Biochemist: The target is an HTH arsR-type domain-containing protein from Candidatus Woesebacteria bacterium, possibly just one domain: MEDFSLRAFSSLPRLKLMICLGRGEKSVSELIEVCNLSQSAVSQHLRKLKLWNLVESHKEGRIVFYKLKNKKAAELSRKILDFLKK

The starting binder is a nanobody: QVQLQESGGGLVQAGGSLRLSCAASGSITRKNTITWYRQAPGKQREWVATMLKRGTILYASSVEGRFTLSRDNAKNTVYLQMNSLKPEDTAVYYCNLLRFLEDYWGQGTQVTVSS

Here is the predicted structure of the unmutated complex.
């Protein structure tokens, strides 16, 4: 079966999320602020990234943290973003 | 370039209090998310508390009700007031400033709580 995780890299919000997560786990609230995305956009894209097996989550009390399963996703996202901004 | 410096650590008896400071260059603390972490020897670094740039404050369940974050914008400093300290709070405490492309970390300040 074709791995649909390639689609993760076709969305600017998802590139930003993966770049932020490359430096360690973050809460949803931190991602909203750092990536300058709406709460709904962060939630929607994190759900997709989790379904595509690119991120995982865990709870600390009532706070949900996300982390990349493979930090290479952040490296690739950074390179794509850099290419597109030139 | 952002530079962060933690201070205020020390030795204190259980039940005591300490106030940690995280000082930054410029007006960085009010414009950015600041997070405190701690790390005890041989353990993974643990999230303690976060002050979001919009002012919302989040605490780990292990410290909620005992620790309080605050900010002094004139001094570009974030404070972590730690009350009712327990031996389990013994760790090196780090502050972190979160940016889109990079995080900034201080050197850490040791907190030791004796029973």

How does it sit, numbering each chain sequentially?

Structural biologist: Its CDR1 and CDR2 meet the target helix bearing E30 and E33. CDR3 reaches target R23, K26 and a patch around C20, while framework W47 rests on target E60, I63 and F65. All structures and binding effects discussed here are computed, not measured.

Biochemist: What do the binder replacements T50R, L98H and L101K do to binding?

Structural biologist: T50 touches target E30, L98 lies against target K26, E30 and V34, and L101 meets target R78. The candidate is predicted to impair binding. No reliable pose emerges, though losing nonpolar packing may contribute.

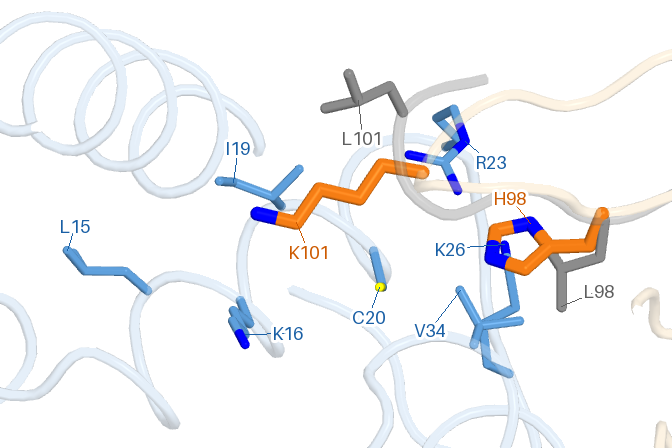
L98H and L101K are overlaid on the parent pose near target I19, K26 and V34, with old side chains gray, new ones orange and target residues blue. In every panel, a dashed line is a polar contact in that particular model; some don't hold up in repeat predictions, and the text doesn't count them.

Biochemist: Do N32Y, R54S and I57L favour or disfavour binding?

Structural biologist: Only R54 has a steady contact, a hydrogen bond from its backbone to target E33. Together they disfavour predicted binding. The pose is uncertain, and the contacts don't explain why.

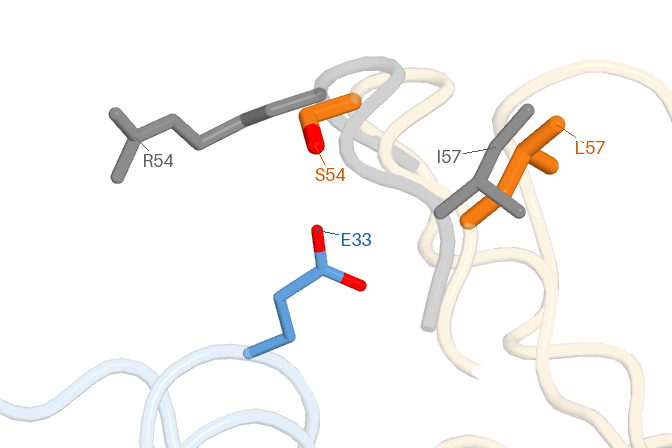
R54S and I57L are shown with target E33.

Biochemist: True or false: L98F with E102R strengthens binding.

Structural biologist: L98 sits among target K26, E30 and V34, and E102 grazes target R23. False; predicted binding weakens. Without a dependable pose, I can only suggest crowding by phenylalanine or repulsion between the arginines.

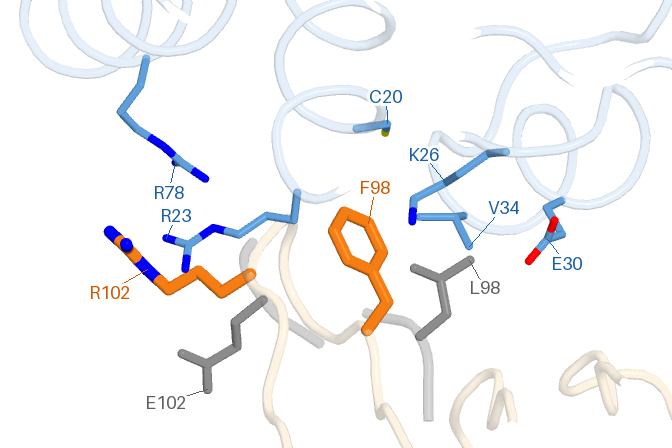
L98F and E102R are shown with target R23, K26, E30 and V34.

Biochemist: Explain what E102F and D103E do.

Structural biologist: E102 skims target R23, while D103 forms salt bridges with target R23 and K26. The pair impairs modelled binding. Placement is unresolved, but the longer glutamate might fit those bridges poorly despite keeping the charge.

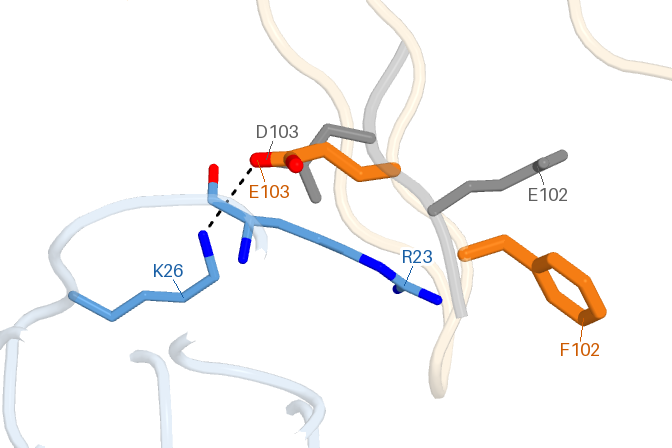
E102F and D103E are shown with target R23 and K26.

Biochemist: Would K53S with R99Q favour binding?

Structural biologist: K53 lies against target E33 and bonds to it through its backbone; R99's backbone bonds to target R23. The prediction disfavours this pair. There is no trustworthy pose, though serine may sacrifice the lysine's packing.

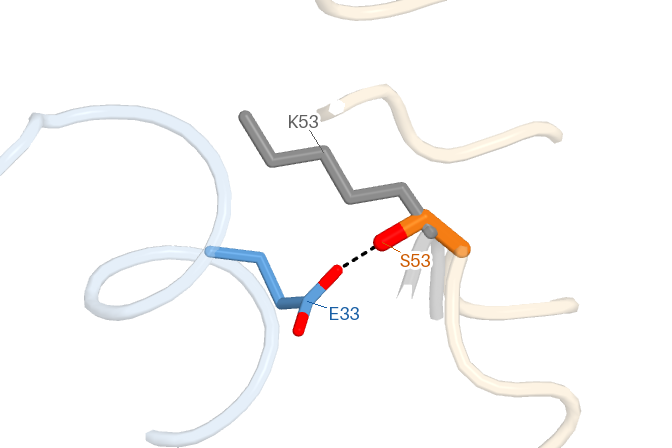
K53S is shown with target E33.

Biochemist: Is it true that L58Q and L101R strengthen binding?

Structural biologist: L58 touches target I63, and L101 target R78. True, predicted binding improves, and this becomes the parent sequence. Q58 keeps its contact and hydrogen-bonds to target S29. R101 makes a salt bridge with target D82 and backbone-mediated bonds with target R23 and K86, although binder F100 leaves target V34. The added polar pairings probably help, but neither replacement can be credited alone.

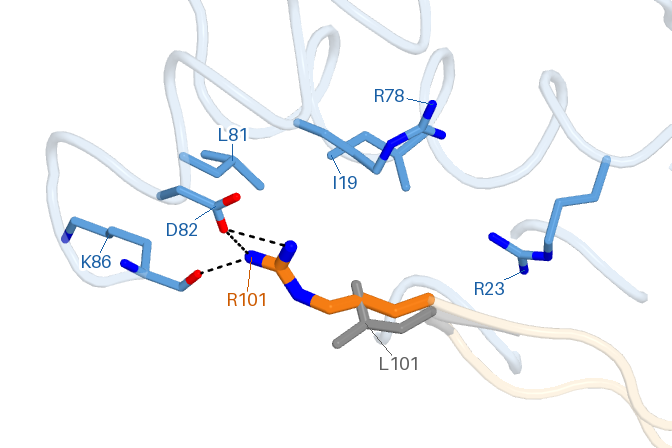
L101R is shown with target R23, R78, D82 and K86.

Biochemist: What do R54S and D103S do to that parent sequence?

Structural biologist: R54 contacts target E33, and D103 pairs with target R23 and K26. Binding is expected to suffer. The pose is unsettled, but serine cannot form the aspartate's salt bridges, a plausible cost.

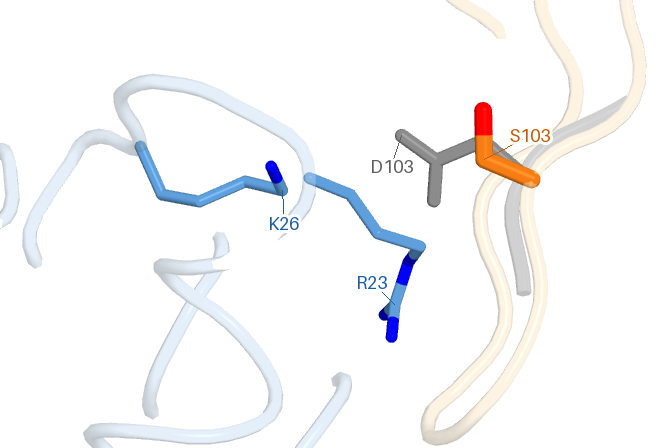
D103S is shown with target R23 and K26.

Biochemist: Comment on whether R54S, F100N and R101L favour binding.

Structural biologist: R54 meets target E33, F100 covers target K16, I19, C20, C35 and L81, and R101 bridges to target D82. They strongly disfavour computed binding. No convincing pose appears; giving up aromatic packing and a salt bridge together may be responsible.

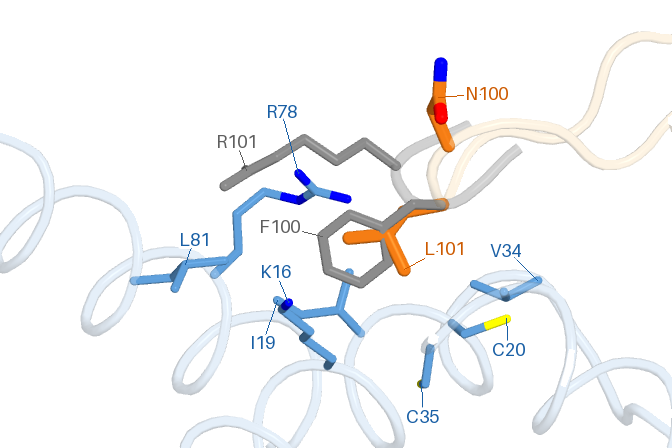
F100N and R101L are shown with target I19, C20, R78 and L81.

Biochemist: True or false: L52N, K53I and L98V strengthen binding.

Structural biologist: L52 rests on target S29, E30 and E33, K53 on target E33, and L98 on target K26, E30 and V34. False; predicted binding is far weaker. The geometry is uncertain, but replacing both leucines could loosen packing along that helix.

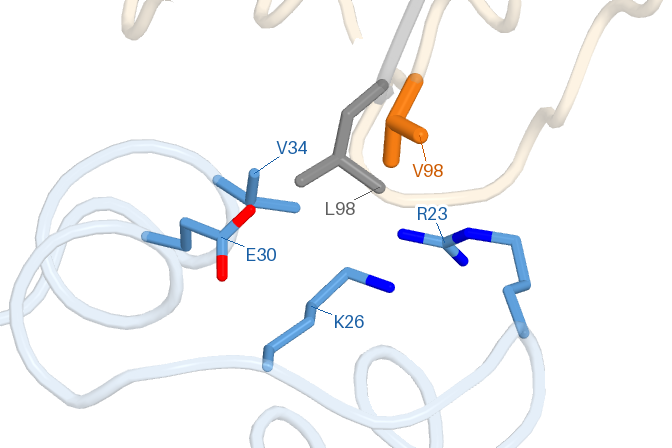
L98V is shown with target K26, E30 and V34.

Biochemist: Explain the effect of T35R, R54S and R101F.

Structural biologist: T35 hydrogen-bonds to target E30, R54 contacts target E33, and R101 engages target R23, D82 and K86. They greatly enhance predicted binding, and all enter the parent sequence.

R35 forms a salt bridge with target E30 and bonds to the backbone of target E25, a residue that binder Y37 now also engages. S54 keeps the backbone bond, while F101 lies against target I19 and R78. These gains apparently outweigh losing the bridge to target D82 and several bonds to target R23. Since R54S also appears in unsuccessful candidates, I suspect the new charge pair and aromatic packing, though neither is isolated.

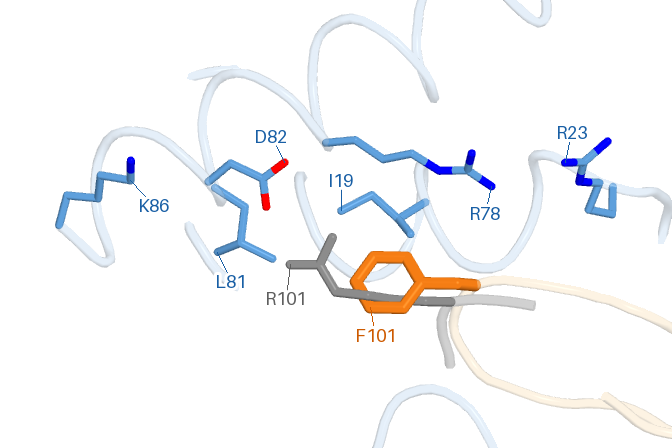
R101F is shown with target I19, R23, R78 and D82.

Biochemist: Do T33I and F100Q favour or disfavour binding?

Structural biologist: T33 hydrogen-bonds to target E33, and F100 covers the target's I19 and C20 patch. They do neither; predicted binding is about the same, so the parent sequence stays. I33 meets target E30, Q100 meets target V34, and binder F101 shifts from target R78 to C20. That neighbouring ring may compensate, or the replacements may offset each other.

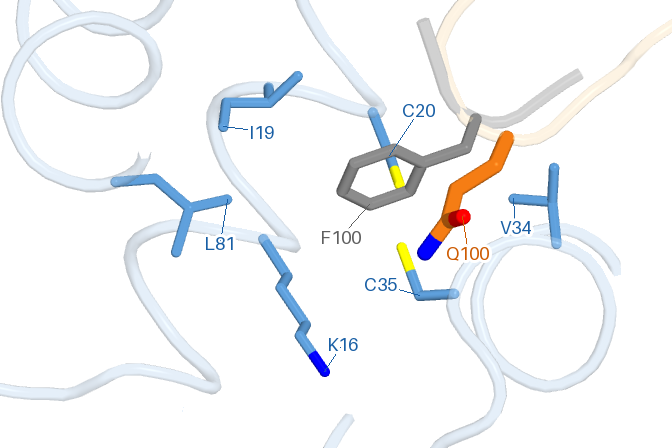
F100Q is shown with target I19, C20 and V34.

Biochemist: True or false: T50A with L98Q strengthens binding.

Structural biologist: T50 now hydrogen-bonds to target E30, and L98 still touches target K26, E30 and V34. False; modelled binding falls sharply. No pose is dependable, but the missing hydroxyl and reduced hydrophobic packing could both matter.

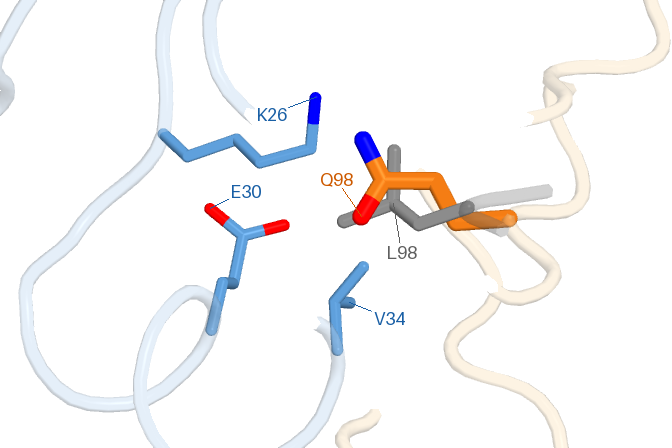
L98Q is shown with target K26, E30 and V34.

Biochemist: What happens with R35Q, L52Y and D103E?

Structural biologist: R35 pairs with target E30, L52 lies along the same helix, and D103 pairs with target K26. They severely impair predicted binding. The arrangement is unclear, though glutamine forfeits a salt bridge and tyrosine may be too bulky.

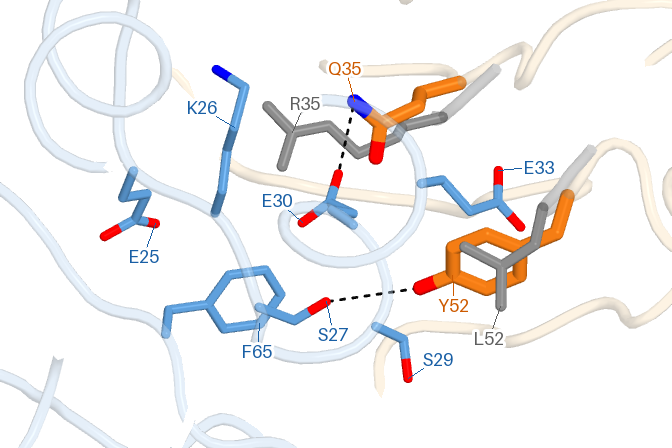
R35Q and L52Y are shown with target E25, S29, E30 and E33.

Biochemist: Do T33I and R99Q favour binding?

Structural biologist: T33 bonds to target E33, while R99 only brushes target V34. They favour predicted binding and join the parent sequence. I33 settles against target E30, and Q99 remains peripheral. Isoleucine may suit the glutamate's carbon chain, but the contacts don't reveal which replacement helps.

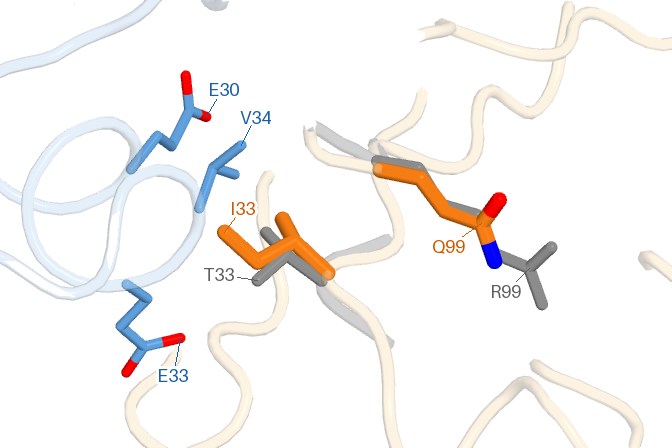
T33I and R99Q are shown with target E30, E33 and V34.

Biochemist: True or false: I33T, F100G and F101L strengthen binding.

Structural biologist: I33 touches target E30, F100 the patch around target C20, and F101 target I19 and R78. False; computed binding weakens. T33 regains its bond to target E33 and L101 touches target I19 and C20, but G100 scarcely reaches target V34. Binder K53 and S54 also lose bonds to target E33. Those losses and the smaller packing surface probably contribute.

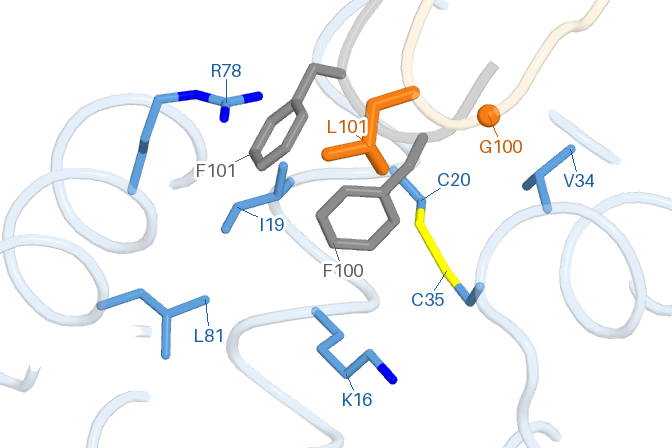
F100G and F101L are shown with target I19, C20, V34 and R78.

Biochemist: Explain what T50R and E102Q do.

Structural biologist: T50 bonds to target E30, and E102 now has a salt bridge with target R23. They impair predicted binding. R50 gains a bridge to target E30 and a hydrogen bond to target S27, but binder L52 loses its helix packing and Q102 hardly meets target R23. The new bonds seem not to repay those losses.

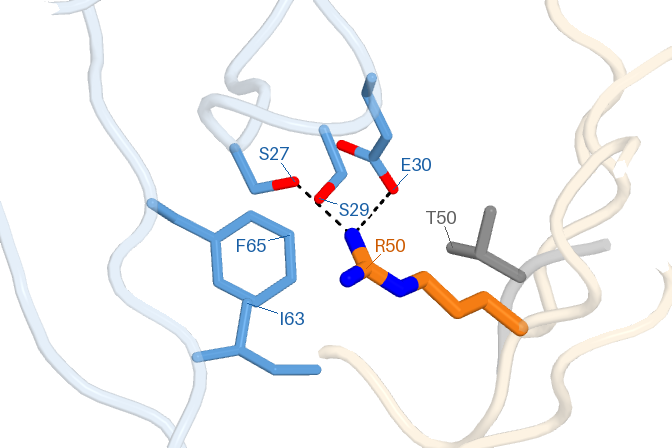
T50R is shown with target S27, S29, E30 and I63.

Biochemist: Which design is best overall?

Structural biologist: The one carrying T33I, T35R, R54S, L58Q, R99Q and L101F, predicted to bind far better than the start, with a confidently modelled interface: QVQLQESGGGLVQAGGSLRLSCAASGSITRKNIIRWYRQAPGKQREWVATMLKSGTIQYASSVEGRFTLSRDNAKNTVYLQMNSLKPEDTAVYYCNLLQFFEDYWGQGTQVTVSS

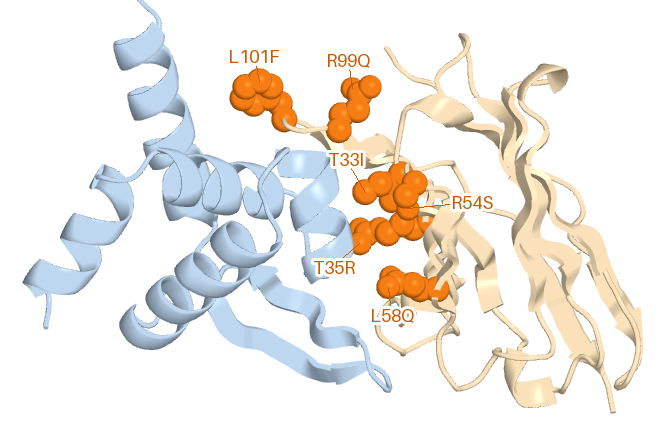
The whole complex shows the target in pale blue, the binder in pale orange and the changed side chains as orange spheres.

Biochemist: What does this target want from a binder?

Structural biologist: The predictions favour matching its charges: binder arginine at 35 for target E30, and acidic residues at 102 and 103 for target R23 and K26. Around the acidic helix, they favour aliphatic binder residues at 33, 52 and 98, small hydroxyl side chains at 50 and 54, and backbone bonds from 53 and 54. Binder W47 and Q58 cover the strands, while aromatics at 100 and 101 cover the patch around target I19, although glutamine at 100 is tolerated in one combination.

They disfavour candidates that replace binder L52, L98 or D103, put arginine at 50, or remove both phenylalanines. Because every candidate combines replacements, these preferences for individual positions remain inferences.